# Side-chain swaps in an antibody Fv against a TusA family sulfurtransferase

The target is a sulfurtransferase TusA family protein from Thiomicrospira.

Target sequence: MFEVDLRGLVCPMPLIRLKKVLVEQRDVAEFKLLLSDRGALKDVPAFCHQAGLDAEVSKDEETLIIWVKRRQNTIEQDKI

Starting Fv, numbered sequentially along each chain: VH: QVQLQQSRAELARPGASVKMSCKASGYNFTNDNMQWVKQRPGQALEWIGYINPYNGYTKNNQKFKDKATLTADKSSSTAYMQLSSLTSDDSAVYYCARGRGPFDYWGQGTTLTVSS VL: DIVLTQSPAILSVTPGDSVSLSCRASQSVNYDLHWYQQRSHESPRLLITYALLPNSGIPSRFSGNGSGTDFTLNINSVETEDFGMYFCQQDENLPLTFGGGTKLEIK

In silico complex, binder last:
Amino acid sequence: MFEVDLRGLVCPMPLIRLKKVLVEQRDVAEFKLLLSDRGALKDVPAFCHQAGLDAEVSKDEETLIIWVKRRQNTIEQDKI
Amino acid sequence: QVQLQQSRAELARPGASVKMSCKASGYNFTNDNMQWVKQRPGQALEWIGYINPYNGYTKNNQKFKDKATLTADKSSSTAYMQLSSLTSDDSAVYYCARGRGPFDYWGQGTTLTVSS
Amino acid sequence: DIVLTQSPAILSVTPGDSVSLSCRASQSVNYDLHWYQQRSHESPRLLITYALLPNSGIPSRFSGNGSGTDFTLNINSVETEDFGMYFCQQDENLPLTFGGGTKLEIK
Repeated sequence: MFEVDLRGLVCPMPLIRLKKVLVEQRDVAEFKLLLSDRGALKDVPAFCHQAGLDAEVSKDEETLIIWVKRRQNTIEQDKI
Repeated sequence: QVQLQQSRAELARPGASVKMSCKASGYNFTNDNMQWVKQRPGQALEWIGYINPYNGYTKNNQKFKDKATLTADKSSSTAYMQLSSLTSDDSAVYYCARGRGPFDYWGQGTTLTVSS
Repeated sequence: DIVLTQSPAILSVTPGDSVSLSCRASQSVNYDLHWYQQRSHESPRLLITYALLPNSGIPSRFSGNGSGTDFTLNINSVETEDFGMYFCQQDENLPLTFGGGTKLEIK
């Protein structure tokens, strides 16, 4: 599990940083995103859907959390 | 750390085939795509395609569909590109590069010269 | 295919000058635009990812700006090792495409 602190960032930065972390942390299967921009509740799950990733939204007190998980067996991704 | 070591320069005749290699080290070879790029002198870089070394899936630029065949050997952490039916237009430097979006590590390139 | 048009084709400067290199896409690539440096007889080196984010180990004089169709690579106070070719690349759509390059040369 890899924690990514994206609090204080607003569109488009949370998504851009997530994309960079996904390519840098190839061996990590699960990411915990900490967010404050409510726009990310739409953007991150939409990106994950198109990229073949699972996204689950939750909340811990005042912090928005999205769990992003790679599907098992590193299945091929058509979107490069 | 991360290194992509490409095979030596090739000299070939028109109509022949060549197979060049790209050996990866310093990371888990199956955890990222391997890209192939063509660079002719004075021309833009051209994307040829990629291979996913985990499952062997490939995606080729339509322009290179019948020209380039991409394979990988997990046990040796080596990606291969075979170029067939060579012409003088295939004379170029060919790079392998790691990545799914940006290409963060590149091999040193393999020069192919096709001459009659 | 998405065409990336770089300008100027050649940029002649003196070390210490600050410069901006342009990359324009034929259709929106959002932030999926990356910049590379290629010195003479070398392979490309990744400078900027996703239009805005420097790659690890890139000197702070390099920065990127833009989104959609208009992108800029900035080099503050050019150093002698910065001369060479600069390319942009998009990964919004397949096939992946590169710009034609800007040659940064000594004046």

All structures here, and all judgments of how a swap affects binding, are computed rather than measured.

## Light Tyr50Val

What happens when light Tyr50, in CDR-L2, becomes valine?

Result: Predicted affinity decreases sharply, and the starting Fv remains the working design. The tyrosine lies against target Ile16, Lys19 and Lys20, whereas the valine candidate cannot be placed reliably. Valine is probably too short to cover this helical surface.

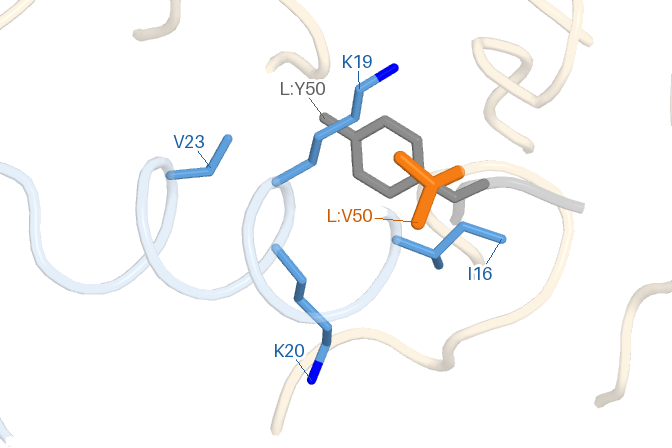
Light Tyr50Val, with the old side chain gray, the new one orange, and target Ile16, Lys19, Lys20 and Val23 blue. Throughout, dashed lines are the polar contacts of just the one model drawn; the description keeps to bonds found in a majority of the models.

## Light Tyr50Phe

How does phenylalanine fare at the same position?

Result: It ranks better and enters the working design. The ring keeps target Lys19 and Lys20 and trades Ile16 for Val23. Heavy Pro102 also meets target Val23, and heavy Tyr57 reaches target Ile75. A ring without a hydroxyl may better suit a patch made of valine and the hydrocarbon stems of lysines.

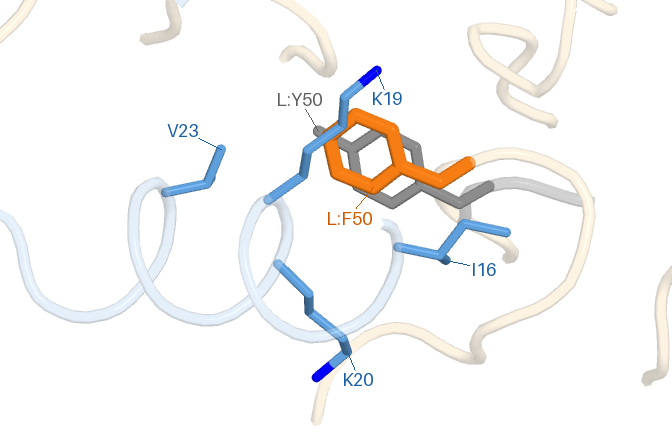
Light Tyr50Phe with target Ile16, Lys19, Lys20 and Val23.

## Light Asp32Lys

What does reversing a CDR-L1 charge with light Asp32Lys do?

Result: The swap is predicted to be very harmful and is dropped. The aspartate forms a salt bridge with target Lys19, and with lysine no dependable complex emerges. Replacing attraction with repulsion is the likely cause.

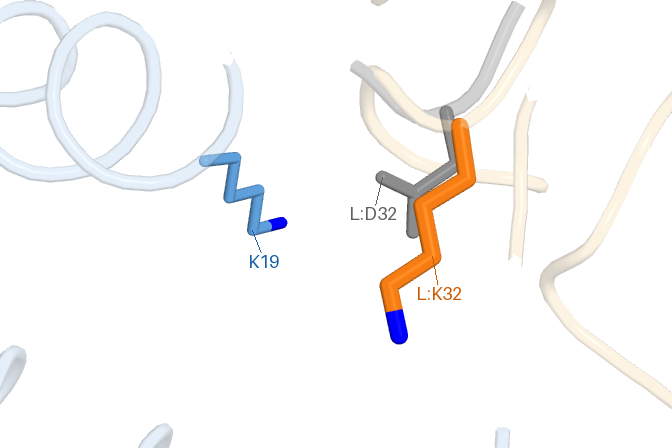
Light Asp32Lys with target Lys19.

## Heavy Asn33Trp

How does the added bulk of heavy Asn33Trp, in CDR-H1, affect the design?

Result: Predicted affinity is about unchanged, and asparagine stays. It only grazes target Gln77, and tryptophan likewise just brushes Gln77 and Lys79, while heavy Tyr54 loses its packing against target Asn73. The large ring seems to find little to grip in this setting.

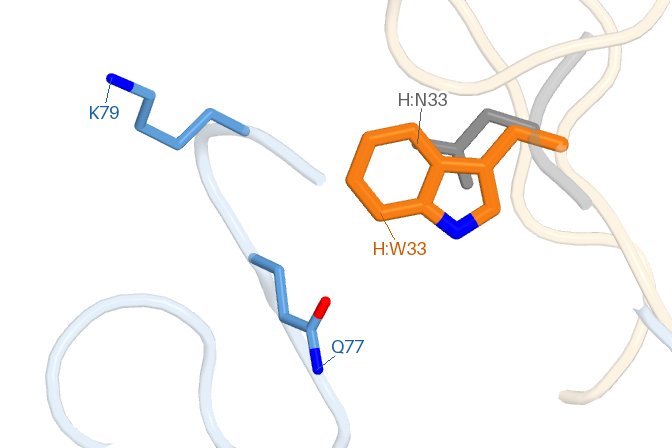
Heavy Asn33Trp with target Gln77 and Lys79.

## Heavy Asn31Leu / light Asp91Tyr

What comes of pairing heavy Asn31Leu in CDR-H1 with light Asp91Tyr in CDR-L3?

Result: The pair comes out ahead in the prediction, and both swaps are kept. Heavy Leu31 replaces a hydrogen bond to target Asp27 with packing against Arg26 and Asp27. Where light Asp91 hardly reaches target Lys79, tyrosine rests against Asp78 and Lys79 and hydrogen-bonds to the Asp78 backbone.

Heavy Arg100 gains a backbone hydrogen bond with target Ile80, while light Glu92 loses one with target Lys79. Broader packing may explain the gain, but neither swap can be credited alone.

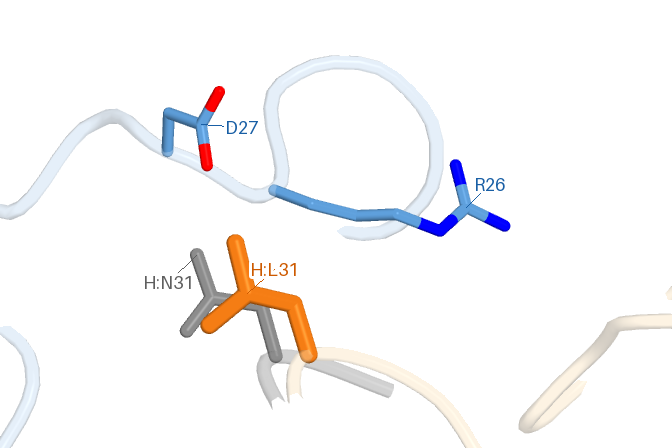
Heavy Asn31Leu with target Arg26 and Asp27.

## Heavy Asn33Ile/Arg100Lys/Pro102Ile / light Glu92Ile

How does a candidate with these swaps in CDR-H1, CDR-H3 and CDR-L3 compare?

Result: It ranks far worse and is set aside. Heavy Ile33 loses the hydrogen bond to the target Gln77 backbone, and light Ile92 loses the salt bridge to target Lys79. Heavy Lys100 lies against target Asp78 and Ile80 but lacks arginine's hydrogen bonds to Gln77 and Ile80. Heavy 102 only skims target Val23 either way.

Light Asp32 also loses a salt bridge to target Lys79. Together, these polar losses plausibly loosen the hold on the target's C-terminal tail.

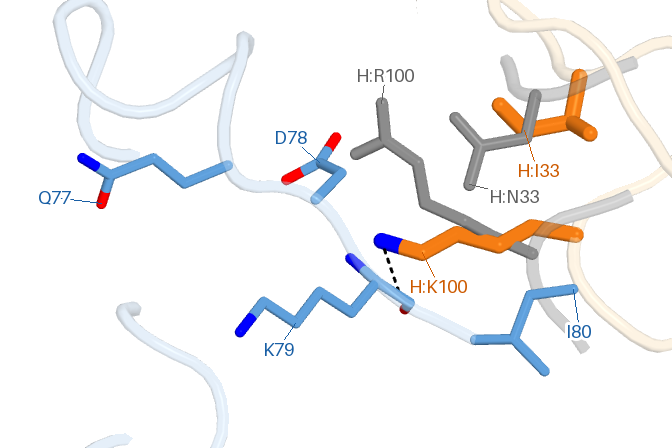
Heavy Arg100Lys/Asn33Ile with target Gln77, Asp78, Lys79 and Ile80.

## Heavy Tyr54Asn

What is the effect of heavy Tyr54Asn in CDR-H2?

Result: The swap is predicted to be harmless but no real help, so it is not adopted. Tyrosine makes only glancing contact with target Asn73, and asparagine has no lasting partner, so there appears to be little to lose.

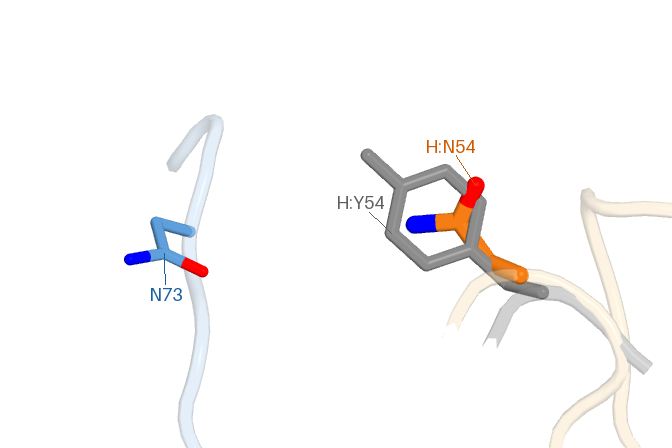
Heavy Tyr54Asn with target Asn73.

## Light Thr49Val

What follows from light Thr49Val, in the framework beside CDR-L2?

Result: Predicted affinity increases, and valine joins the working design. Threonine scarcely meets target Lys20, whereas valine packs against it. Light Phe50 adds contact with target Ile16, and light Ser56 gains a hydrogen bond to target Glu24. A methyl in place of a hydroxyl probably suits the lysine's nonpolar stem.

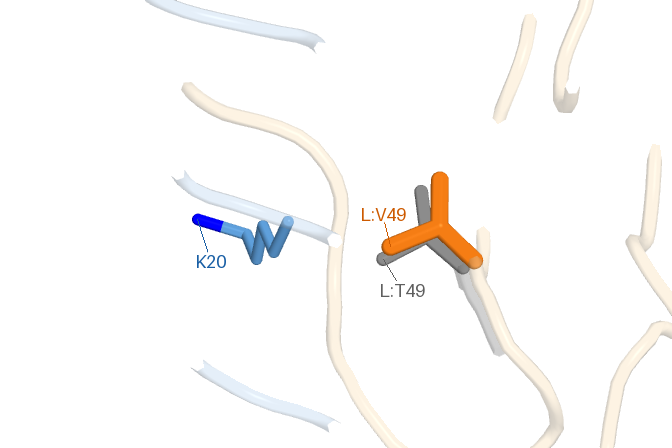
Light Thr49Val with target Lys20.

## Light Leu52Gly

How does the design respond to light Leu52Gly in CDR-L2?

Result: The candidate falls far behind in the prediction, so leucine stays. Its faint contact with target Met13 disappears, as does the hydrogen bond from light Ser56 to target Glu24. These losses hardly explain so large a drop; glycine may make the loop too flexible.

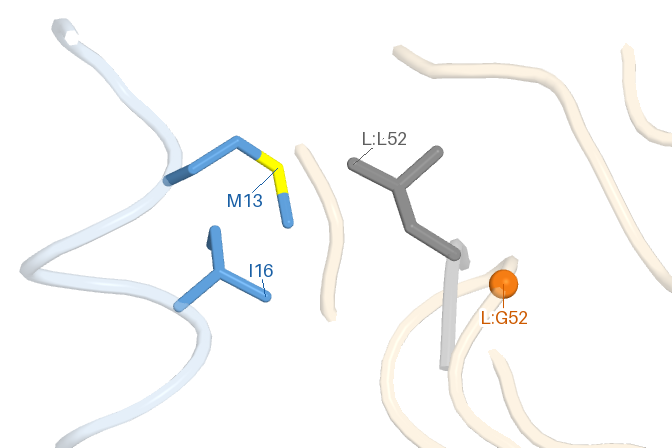
Light Leu52Gly with target Met13 and Ile16.

## Heavy Asp32Ala / light Tyr91Trp

What do heavy Asp32Ala in CDR-H1 and light Tyr91Trp in CDR-L3 do together?

Result: They are predicted to weaken binding greatly and are discarded. In the working design, heavy Asp32 forms a salt bridge with target Arg26, and light Tyr91 hydrogen-bonds to the target Asp78 backbone. The candidate has no trustworthy placement. The missing charge, the bulkier ring without a hydroxyl, or both could be responsible.

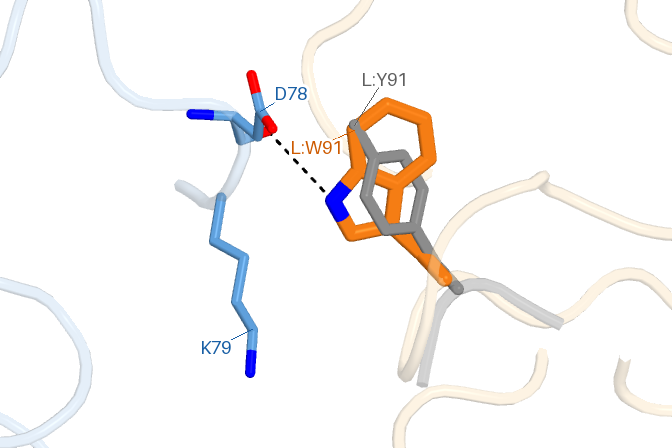
Light Tyr91Trp with target Asp78 and Lys79.

## Heavy Asn52Glu/Asp104Glu / light Phe50Ala/Tyr91Phe

Where does this set of swaps in the second and third CDRs of both chains rank?

Result: It ranks far worse, and none is kept. The model cannot settle on how this candidate sits. Beforehand, heavy Asn52 hydrogen-bonds to the target Ile75 backbone, heavy Asp104 pairs with target Arg26, light Phe50 covers the helix and light Tyr91 holds the tail. Losing the light 50 ring echoes the valine candidate, but any of the swaps may contribute.

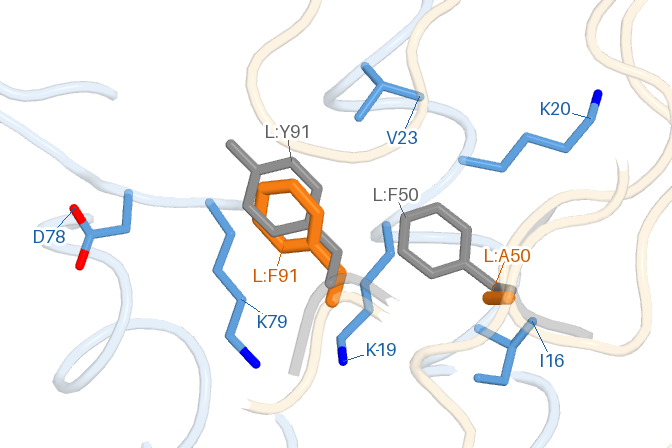
Light Phe50Ala/Tyr91Phe, laid onto the earlier design's pose, with target Ile16, Lys19, Lys20, Val23, Asp78 and Lys79.

## Heavy Leu31Asn/Asn33Tyr / light Phe50Tyr/Tyr91Asp

What if heavy Asn33Tyr accompanies these three returns to starting residues?

Result: Predicted affinity decreases, and the working design stands. Heavy Tyr33 packs against and hydrogen-bonds to target Asp78, but heavy Tyr50 loses those same contacts. Heavy Asn31 trades packing for a hydrogen bond to target Asp27, light Tyr50 gives up target Lys20 and Val23, and light Asp91 merely brushes target Ile80. Reduced packing overall is a plausible cause.

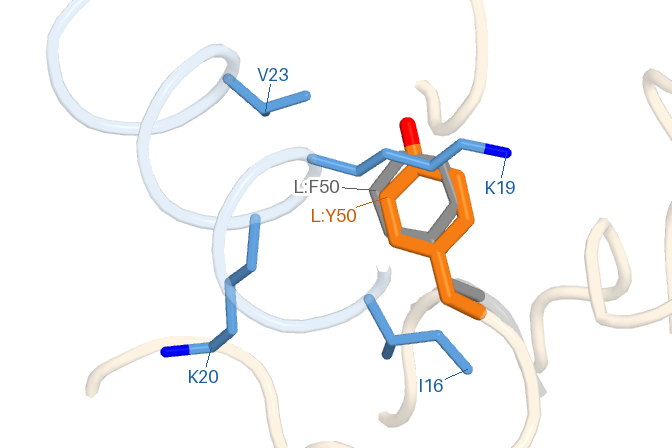
Light Phe50Tyr with target Ile16, Lys19, Lys20 and Val23.

## Heavy Arg100Phe

How does exchanging a CDR-H3 charge for a ring, heavy Arg100Phe, turn out?

Result: It comes out about level in the prediction, and arginine is retained. Arginine contacts target Lys79 and shares a backbone hydrogen bond with Ile80; phenylalanine lies against target Arg26, Gln77, Lys79 and Ile80. However, heavy Asp32 loses its salt bridge to target Arg26, so gains and losses may cancel.

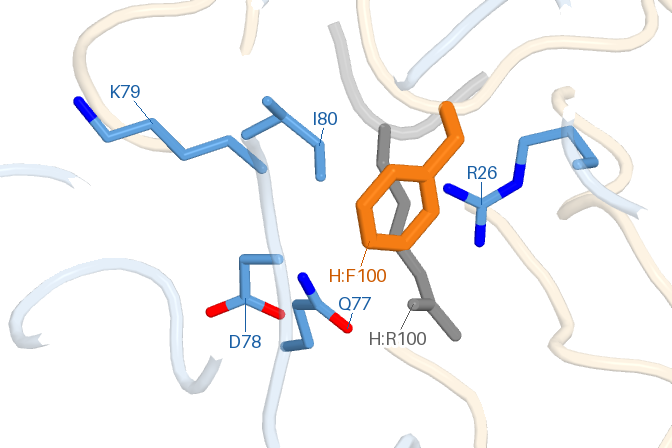
Heavy Arg100Phe with target Arg26 and Gln77 through Ile80.

## Heavy Tyr50Trp/Tyr57His / light Tyr31Ser/Leu52His

What is the joint effect of these swaps in CDR-H2, CDR-L1 and CDR-L2?

Result: The set is predicted to be harmful and is left out. The Fv shifts, heavy Trp50 hydrogen-bonds to the target Ile80 backbone instead of Asp78, and heavy His57 keeps little hold on target Glu76. Light Ser31 loses target Pro12, though light His52 packs against target Met13 and Ile16.

New hydrogen bonds form elsewhere, but heavy Arg100 loses target Lys79 and its backbone bond to Ile80, and light Asp32 loses its salt bridge to target Lys79. The contacts single out no cause.

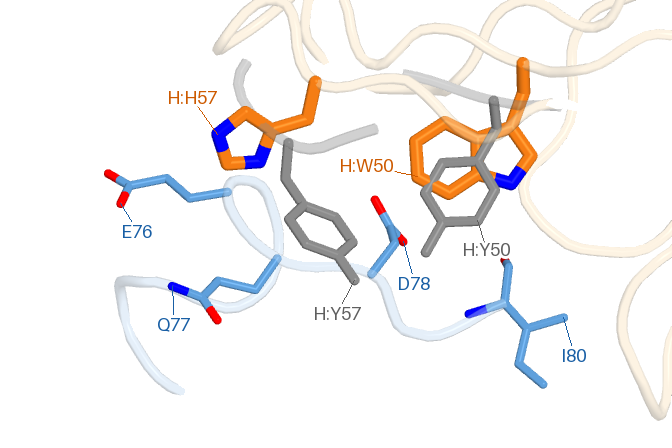
Heavy Tyr50Trp/Tyr57His with target Glu76, Gln77, Asp78 and Ile80.

## Heavy Asn33Trp/Tyr50Lys/Tyr54Asn / light Asn93Gly

How do these swaps in CDR-H1, CDR-H2 and CDR-L3 fare as a group?

Result: They are predicted to strengthen binding, and all are kept. The Fv shifts, and heavy Trp33 replaces a hydrogen bond to the target Gln77 backbone with packing on Ile75 and a hydrogen bond to Asp78. Heavy Lys50 bonds to the target Ile80 backbone instead of Asp78. Heavy Asn54 and light Gly93, at positions previously without steady contact, graze target Glu76 and Ile80 respectively.

Heavy Asn52, Asn55 and Arg100 gain contacts with target Ile75, Glu76 and Val23 respectively, while some contacts with target Lys79 and Ile80 go. Heavy Asn33Trp and Tyr54Asn each change little when tried alone in earlier designs, so the gain may come from the other swaps or from the combination.

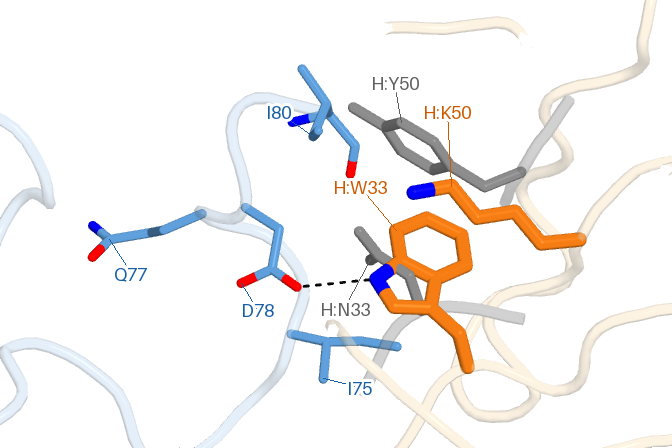
Heavy Asn33Trp/Tyr50Lys with target Ile75, Gln77, Asp78 and Ile80.

## What does this target want from a binder?

The best design overall carries heavy Asn31Leu/Asn33Trp/Tyr50Lys/Tyr54Asn and light Thr49Val/Tyr50Phe/Asp91Tyr/Asn93Gly. It ranks far better than the start, and its interface is predicted with confidence.

Final sequence: VH: QVQLQQSRAELARPGASVKMSCKASGYNFTLDWMQWVKQRPGQALEWIGKINPNNGYTKNNQKFKDKATLTADKSSSTAYMQLSSLTSDDSAVYYCARGRGPFDYWGQGTTLTVSS VL: DIVLTQSPAILSVTPGDSVSLSCRASQSVNYDLHWYQQRSHESPRLLIVFALLPNSGIPSRFSGNGSGTDFTLNINSVETEDFGMYFCQQYEGLPLTFGGGTKLEIK

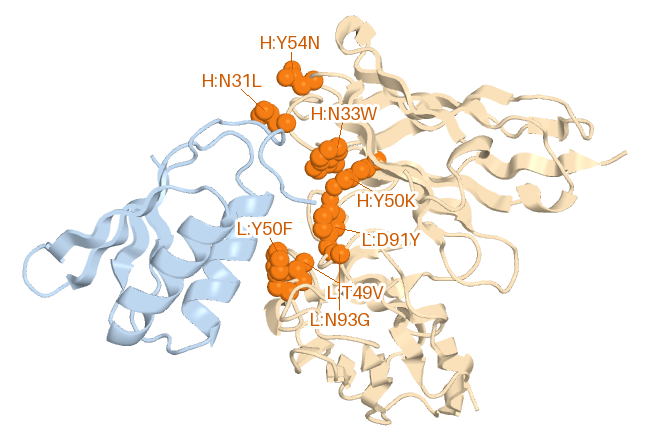
The whole final complex, with the target pale blue, the binder pale orange and side chains that differ from the start as orange spheres.

Along the target's helical stretch from Pro12 to Val23, the predictions favor nonpolar packing: a ring at light 50, preferably phenylalanine, supported by light Val49, Tyr31, Leu52 and Leu53. Around target Arg26, the favored design places acidic heavy Asp32 and Asp104, with heavy Leu31 packing alongside.

On the target's tail, the predictions favor packing mixed with polar bonds. Heavy Trp33 and Arg100 engage target Ile75 and Asp78, while heavy Lys50 hydrogen-bonds to target Ile80 and light Tyr91 and Leu94 pack against it. Much of this evidence comes from grouped swaps, so individual preferences are less certain.

The predictions disfavor a small side chain at light 50, lysine at light 32, glycine at light 52, and combinations that strip polar partners from target Arg26 or the tail without making up for them.